The target was an XRE family transcriptional regulator from Lachnospiraceae.

Target sequence: MNNELIAKRLKELRKSFEYTQEFVASYLNIGRQAYSHYETGRNAPTTDTLYKLASLYHIPVNDLLKLLSPHPQETYTTPESNNIASNMLSDFLDYLGNPDNEKKLKMLNRKEKELLFCFEKISTKDQDDILEFIKIKARKK

Starting binder: SKYSPKEERRRTSIALDYSTQIAVAPNQILATLLGDGPGSPKNKAKIRKLLRRVQRLLAKFKVYALDTPVNNRFAADADKAIRKTKRWLAR

Computed backbone of the complex, before any changes:
Amino acid sequence: MNNELIAKRLKELRKSFEYTQEFVASYLNIGRQAYSHYETGRNAPTTDTLYKLASLYHIPVNDLLKLLSPHPQETYTTPESNNIASNMLSDFLDYLGNPDNEKKLKMLNRKEKELLFCFEKISTKDQDDILEFIKIKARKK
Amino acid sequence: SKYSPKEERRRTSIALDYSTQIAVAPNQILATLLGDGPGSPKNKAKIRKLLRRVQRLLAKFKVYALDTPVNNRFAADADKAIRKTKRWLAR
Repeated sequence: MNNELIAKRLKELRKSFEYTQEFVASYLNIGRQAYSHYETGRNAPTTDTLYKLASLYHIPVNDLLKLLSPHPQETYTTPESNNIASNMLSDFLDYLGNPDNEKKLKMLNRKEKELLFCFEKISTKDQDDILEFIKIKARKK
Repeated sequence: SKYSPKEERRRTSIALDYSTQIAVAPNQILATLLGDGPGSPKNKAKIRKLLRRVQRLLAKFKVYALDTPVNNRFAADADKAIRKTKRWLAR
């Protein structure tokens, strides 16, 4: 069944991040037992659930979606996602290599570090757009 | 071909399992660096542990992966990322 491949992969991903089933279920806003059925293959995750899981594990959703294909082994030999993740890590290591940037991050929490790093990577035009959106959200509180 | 069609499918399945685990590693390292004290001895030790695991997985991937441009590119990119991370760890 198609569910066996996705179930095996979801279990491997969760264990790789050292997450509990409870944590992943909470992230998905479902019960632990409902999540456990995805890892046993009893239930197939919806596409929406796979998008959320891909976001949680920081992988392209296609790495999960391809496991629902009728012929997954014949279609895929390696994931295409490794270049994107490797490039982001490479950029962050370069960023940390500059002592001024390392100092900027010292007092920031995880969310603030990620925000600052990503913000500094994008174009000035995109920075302006993001700032406008943030201001709109800040007015609403 | 070096292998029968059945053996090629078996090797491809095994190599895919390894490459999938390798592909998660950059995100795991990035998550560690975004945590408290990216250059701390604790976080560097965690990253060294992840790298040792990735290197073992990559060695296994190279054993089972068919000789194709896609697989060769994947292995080369993984080697490059490992070297860059090691250089950062050594600073």

All structures and effects on binding were computed by a predictive model, and none was measured.

Round 1 applied Ala31→Asp + Arg53→Thr + Asn71→His + Lys84→Asp to the starting binder. In its first helix, Ala31 had made a backbone hydrogen bond to target Arg110. Arg53 in the second helix and Asn71 in the third had only grazed the target, while Lys84, also in the third, had bonded to target Ser90 and Asp94. Predicted target binding was enhanced in this mutant, which became the running best. The binder shifted, and Asp31 formed a salt bridge with target Arg110. Asp84 kept the Ser90 hydrogen bond despite the nearby negative charge of Asp94. The new charge pair may have helped, but no replacement could be credited separately.

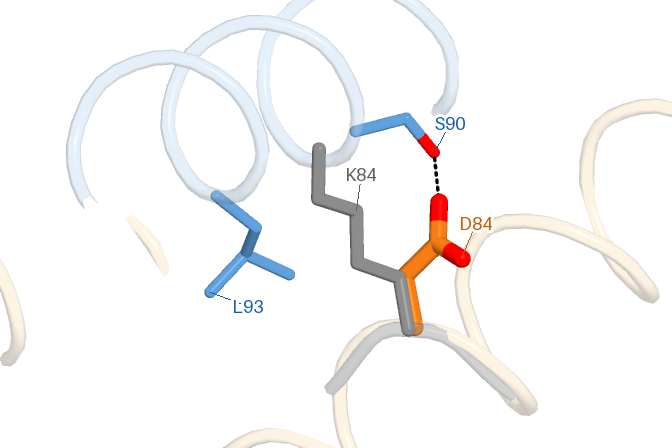
Lys84→Asp near target Ser90 and Leu93, with the old binder laid onto the new pose, the old side chain gray, the new one orange and target residues blue. The close-ups each come from a single predicted structure, whose polar contacts are dashed; the text counts only contacts that most of the models share.

Round 2 tried Arg73→Lys + Ala81→Phe in the third helix, where Arg73 had brushed target Asn83 and Ala81 had rested against target Ser86. The prediction was that this variant might well bind less tightly than the running best. Phe81 met target Ile84 instead, the binder moved, and its Asp84 lost the hydrogen bond to target Ser90. The ring may have been too bulky for this close approach.

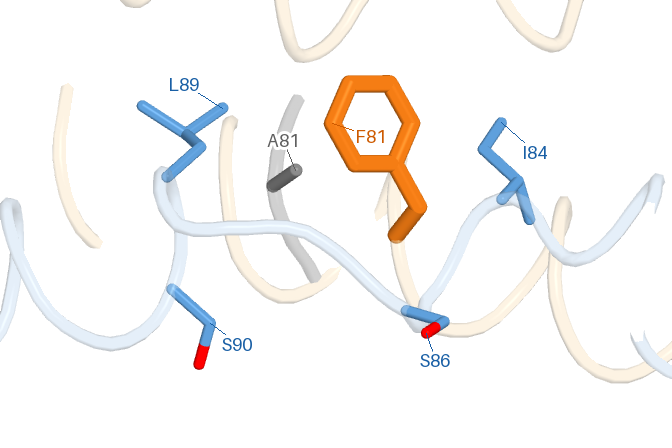
Ala81→Phe with target Ile84, Ser86, Leu89 and Ser90.

Round 3 made Leu34→Phe at the end of the first helix. The leucine had lain against target Phe92, Arg110, Lys113 and Glu114, with a backbone hydrogen bond to Lys113. With this replacement, the design was modelled as a poorer binder than the running best. Phe34 kept all those partners, but the pose changed and binder Ala81 left target Ser86. Accommodating the ring may have disturbed the fit elsewhere in this particular design.

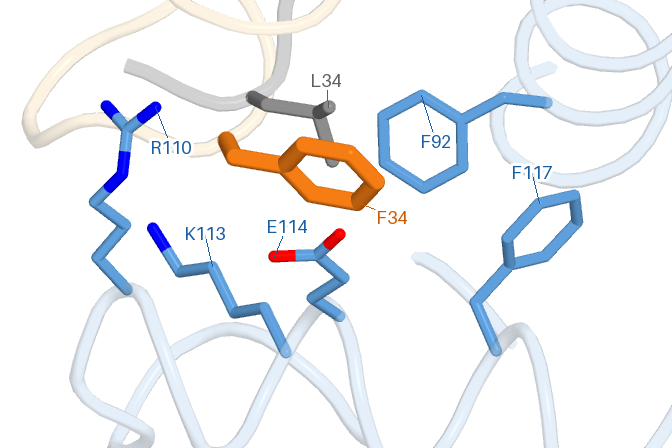
Leu34→Phe among target Phe92, Arg110, Lys113, Glu114 and Phe117.

Round 4 introduced Ala78→Thr in the third helix, where the alanine had only skimmed target Ser86. If this replacement was made, the binder was expected to bind better, and it was carried forward. Thr78 also just skimmed Ser86, so its own contacts did not explain the gain. The effect may have been indirect, since the binder settled differently and brought its Ser19 against target Asn82.

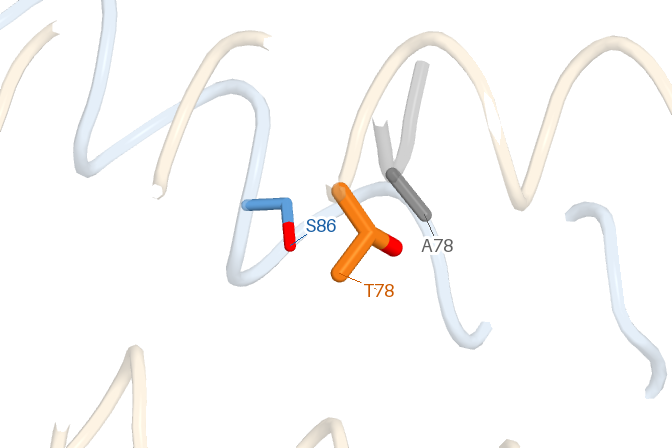
Ala78→Thr beside target Ser86.

Round 5 tested Lys80→Tyr, at a third-helix position that had formed a salt bridge with target Asp94. The model's output was severely impaired binding. The binder could not be placed with confidence, so no new contacts could be read. A plausible cause was the loss of a positive charge beside target Asp94, especially with the binder's own Asp84 near that same carboxylate.

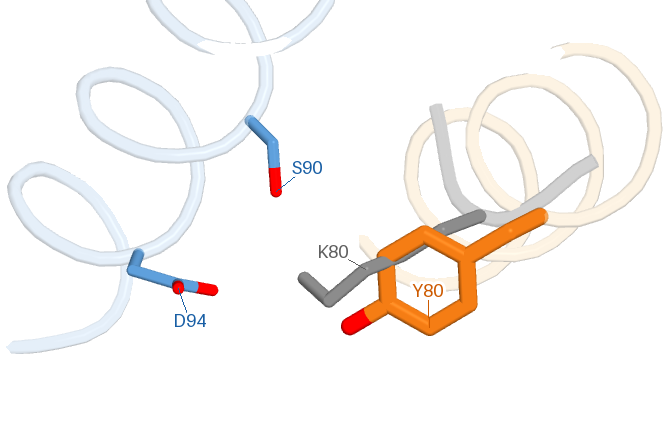
Lys80→Tyr with target Ser90 and Asp94.

Round 6 combined Leu30→Met + Phe74→Trp. Leu30, in the first helix, had contacted target Met88 and Phe92, and Phe74, in the third, had lain on target Asn82 and Asn83. The mutant's computed binding was diminished. Met30 reached target Leu89, Phe92 and Phe117, and Trp74 hydrogen-bonded to the backbone of target Pro79. However, binder Ser19 and Pro26 came away from target Asn82 and Leu89, respectively. The longer side chains may have gained their contacts at the expense of the surrounding fit.

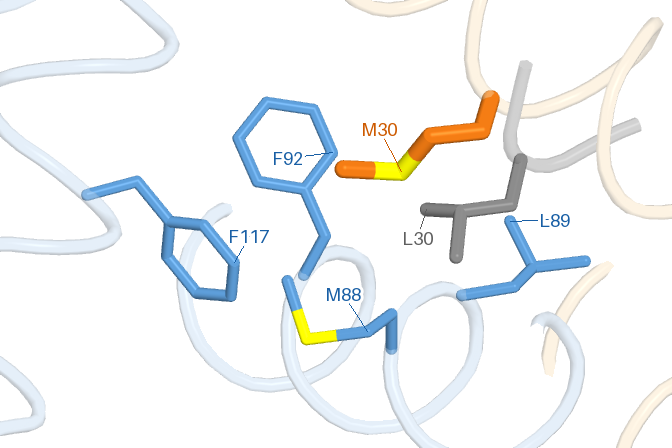
Leu30→Met among target Met88, Leu89, Phe92 and Phe117.

Round 7 made Pro26→Val + Asp31→Gln in the first helix. Pro26 had touched target Ala85, Ser86 and Leu89, and Asp31 had held the salt bridge to target Arg110. The model suggested that this variant might well bind more tightly than the running best, and both replacements were kept. Val26 sat on target Ala85 and Leu89, while Gln31 made backbone and side-chain hydrogen bonds to Arg110. In the shifted pose, binder Leu30 also reached Leu89. Better nonpolar packing there was a possible reason, and the salt bridge appeared dispensable.

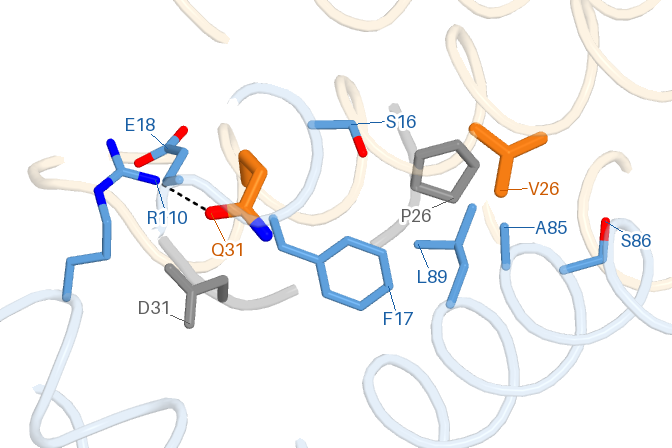
Pro26→Val + Asp31→Gln with target residues including Ala85, Ser86, Leu89 and Arg110.

Round 8 tried Leu16→Tyr + Phe74→Val + Ala81→Ser + Trp88→Phe. Leu16, in the first helix, had rested on target Thr77. Along the third helix, Phe74 had covered target Pro79, Asn82 and Asn83, Ala81 had met target Ser86, and Trp88 had met target Leu93. These replacements gave a design predicted to be a poorer binder than the running best. Tyr16 moved to target Lys66 and Thr78, Val74 scarcely reached Asn83, and Ser81 and Phe88 kept the old partners. Binder Ser19 and Thr20 lost their hydrogen bonds to target Asn82. Removing the ring at position 74 may have loosened this region, though its share was uncertain.

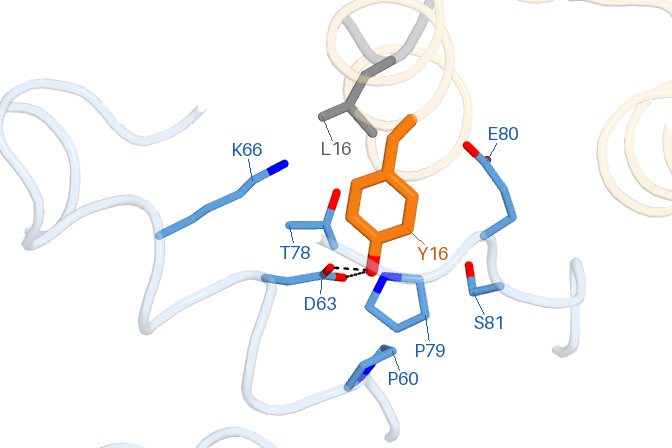
Leu16→Tyr with target residues including Lys66, Thr78 and Pro79.

Round 9 brought together Arg9→Ala + Val26→Asn + Gln31→Ala + Thr78→Ala. Binder Arg9 had lacked a lasting partner, Val26 had sat on target Ala85 and Leu89, Gln31 had bonded to target Arg110, and Thr78 had grazed target Ser86. If these were made, the binder was expected to bind about equally well, so the running best stood. Asn26 retained the valine's partners and added a hydrogen bond to Ser86, while Ala31 let go of Arg110. Gains and losses may have cancelled, or these side chains may have mattered little in this setting.

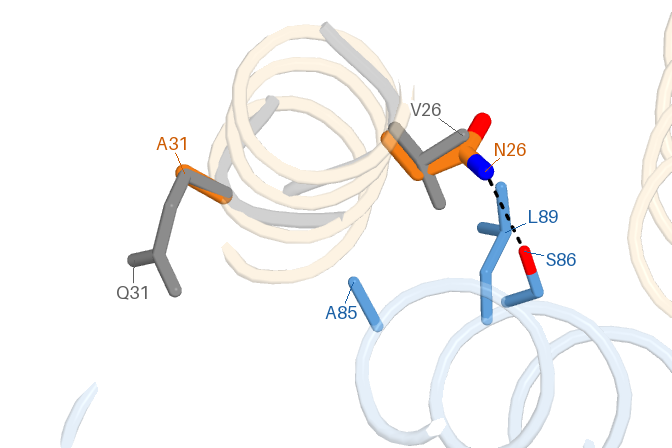
Val26→Asn + Gln31→Ala with target Ala85, Ser86 and Leu89, the old binder laid onto the new pose.

Round 10 tested Phe61→Tyr in the second helix, where the ring had leaned on target Pro79. The model returned essentially unaltered binding, and the replacement was not kept. Tyr61 had no persistent contact with the target, which suggested that the original one had contributed little.

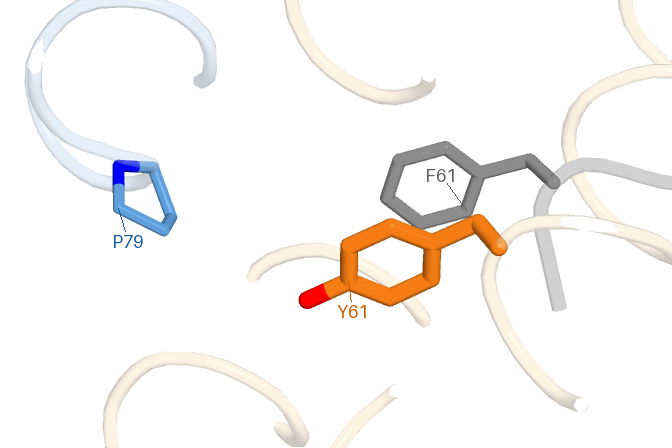
Phe61→Tyr with target Pro79.

Round 11 paired Thr20→Ser + Leu34→Lys in the first helix. Thr20 had hydrogen-bonded to target Asn82, and Leu34 had nestled among target Phe92, Lys113 and Glu114. Modelled target binding was diminished in the mutant. Ser20 preserved its hydrogen bond. Lys34 gained a salt bridge with Glu114 and kept the backbone bond to Lys113, but no longer packed against that residue. Burying a charge is costly, and the new pairing may not have made up for the leucine's nonpolar fit, although the missing methyl at position 20 could also have mattered.

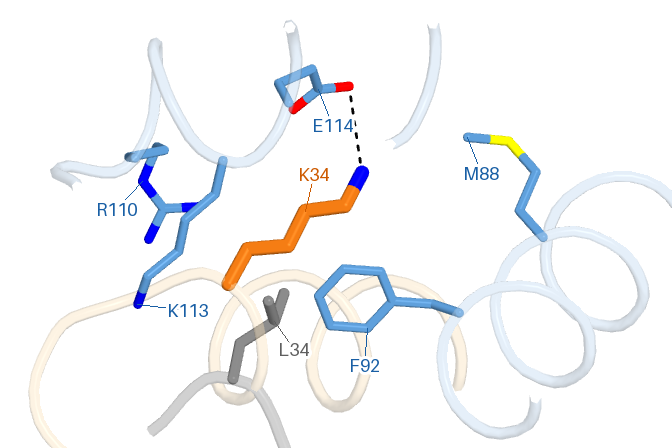
Leu34→Lys among target Met88, Phe92, Arg110, Lys113 and Glu114.

Round 12 made Asp77→Gly in the third helix, where the aspartate had touched and hydrogen-bonded to target Asn83. Taken alone, this replacement gave a variant that, by prediction, might well bind as tightly as the running best, which stayed in place. Gly77 only brushed target Asn83 and Ser86, while binder Arg73 found a salt bridge with target Glu80. That pairing may have offset the loss, or the hydrogen bond may have been worth little.

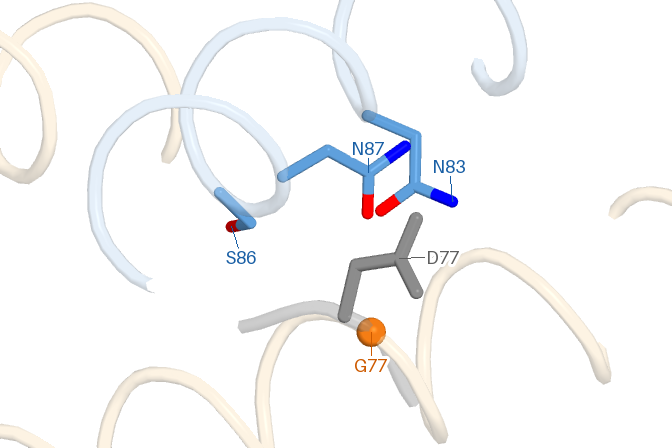
Asp77→Gly with target Asn83, Ser86 and Asn87.

Round 13 applied Leu16→Ile + Thr20→Lys + Leu34→Ile + Asp77→Glu. Leu16 had contacted target Thr77, and Leu34 target Phe92, Lys113 and Glu114. Thr20 and Asp77 had hydrogen-bonded to target Asn82 and Asn83, respectively. With these in the binder, the model made it likely poorer than the running best. Ile34 added target Arg110 to its partners, and Glu77 added a hydrogen bond to target Asn87, but Ile16 and Lys20 made only glancing contacts. Binder His71 also left target Pro79. A looser hold on the target's stretch from Thr77 to Asn82 may have outweighed the additions.

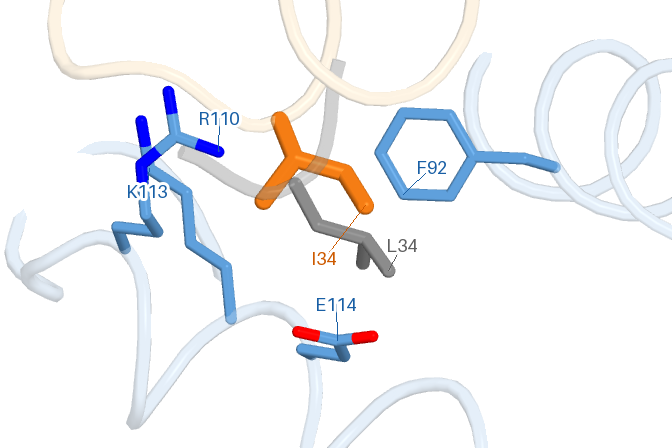
Leu34→Ile among target Phe92, Arg110, Lys113 and Glu114.

Round 14 tried Leu16→Ala + Ala81→Ile, at positions that had rested on target Thr77 and Ser86, respectively. If both were made, the binder was predicted to bind far worse. Ala16 hardly reached Thr77. Ile81 spread over target Ser86, Leu89 and Ser90, yet binder Phe74 and Asp77 both lost their packing against target Asn83. The branched side chain may have propped the third helix away while the shortened residue 16 gave up its hold, but the two effects could not be separated.

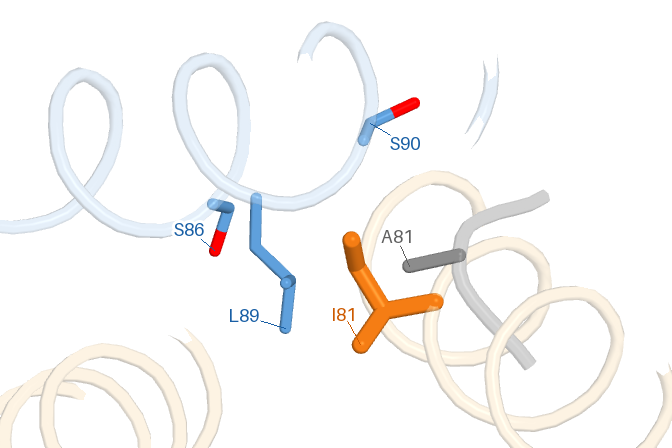
Ala81→Ile with target Ser86, Leu89 and Ser90.

Round 15 combined Ile29→Val + Phe61→Leu. Ile29, in the first helix, had touched target Leu89, and Phe61 had touched target Pro79. The mutant's predicted binding was roughly preserved, and the running best was retained. Val29 still reached Leu89, whereas Leu61 had no stable partner. A smaller nonpolar side chain seemed sufficient at position 29, and the ring at position 61 again looked optional.

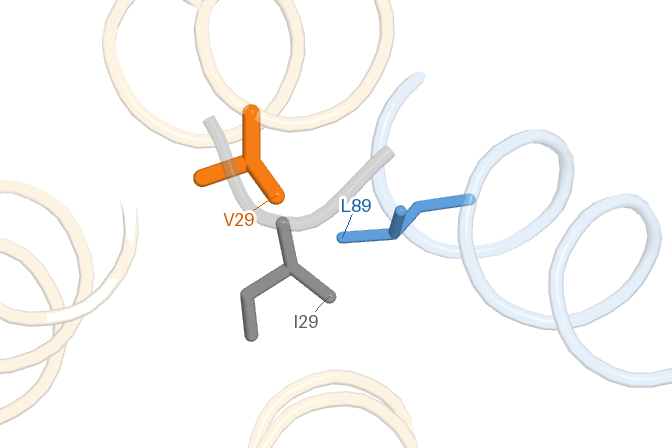
Ile29→Val beside target Leu89.

Round 16 introduced Leu16→Trp + Asn27→Thr + Leu33→Phe + Arg91→Gln. In the first helix, Leu16 had met target Thr77, Asn27 had grazed target Phe17 and Ala85, and Leu33 had lain on target Phe92 and Leu93. The binder's terminal Arg91 had skimmed target Leu96, Gly97 and Glu102. According to the model, this variant might well bind less tightly than the running best. Trp16 stayed on Thr77 and Phe33 added target Leu89, but the binder shifted, parting its Val70 from target Glu80 and its Asp84 from target Leu93. Either larger ring may have unsettled the pose.

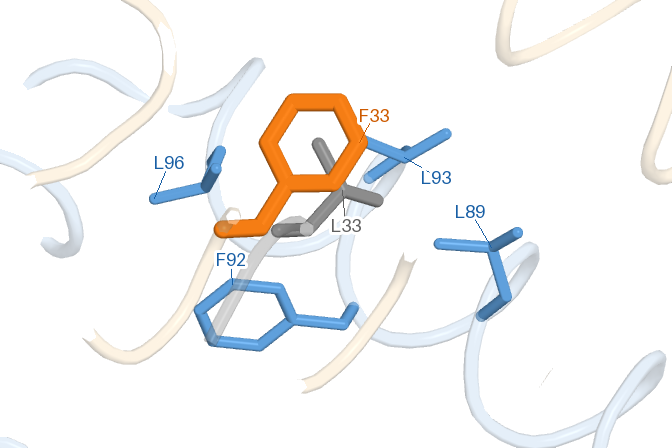
Leu33→Phe among target Leu89, Phe92, Leu93 and Leu96.

Round 17 tested Gln31→Ala + Leu34→Phe. Gln31 had hydrogen-bonded to target Arg110, and Leu34 had sat among target Phe92, Lys113 and Glu114. With this pair in the binder, predicted binding was about on par with the running best, and neither replacement was kept. Ala31 only brushed Arg110, while Phe34 added target Phe117 and binder Leu30 gained target Met88. The extra packing may have balanced the lost hydrogen bonds. Since Phe34 had fared worse in round 3, its effect probably depended on the surrounding binder residues.

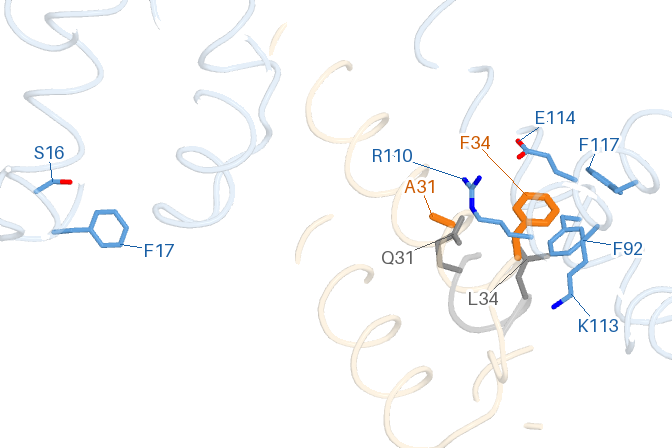
Gln31→Ala + Leu34→Phe with target residues including Phe92, Arg110, Lys113, Glu114 and Phe117.

The overall best was the design from round 7, which had a confidently modelled interface and was predicted to bind far better than the start. It carried Pro26→Val + Ala31→Gln + Arg53→Thr + Asn71→His + Ala78→Thr + Lys84→Asp.

Final binder: SKYSPKEERRRTSIALDYSTQIAVAVNQILQTLLGDGPGSPKNKAKIRKLLRTVQRLLAKFKVYALDTPVHNRFAADTDKAIRDTKRWLAR

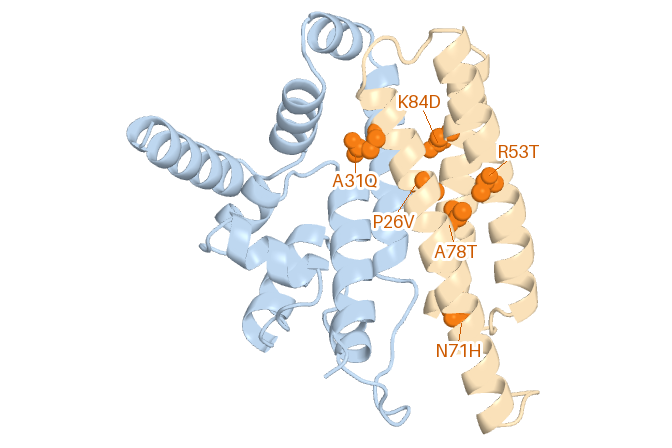
The whole final complex, with the target pale blue, the binder pale orange and the side chains that differ from the start as orange spheres.

The predictions favored a binder whose first helix laid medium-sized nonpolar side chains, at positions 26, 29, 30, 33 and 34, along target Ala85, Leu89, Phe92 and Leu93, with binder Trp88 also covering Leu93. Around the target's stretch from Thr77 to Asn83, they favored keeping binder Leu16 and Phe74, together with small hydroxyl side chains at positions 19 and 20 to bond with target Asn82. In the third helix they favored alanine at position 81, facing target Ser86, and lysine at position 80, probably for its charge near target Asp94. Threonine at position 78 was the only gain traced to a single replacement, although a combination that reversed it did about as well. Binder positions 26, 31, 61 and 77 tolerated quite different side chains.

The predictions argued most directly against tyrosine in place of binder Lys80. They also disfavored every variant that changed binder Leu16, Thr20, Leu30, Leu33, Phe74 or Ala81, although those replacements always came with others, and no variant replacing Leu34 did better than the leucine design. Added bulk that won local contacts while disturbing existing ones generally went with poorer predicted binding.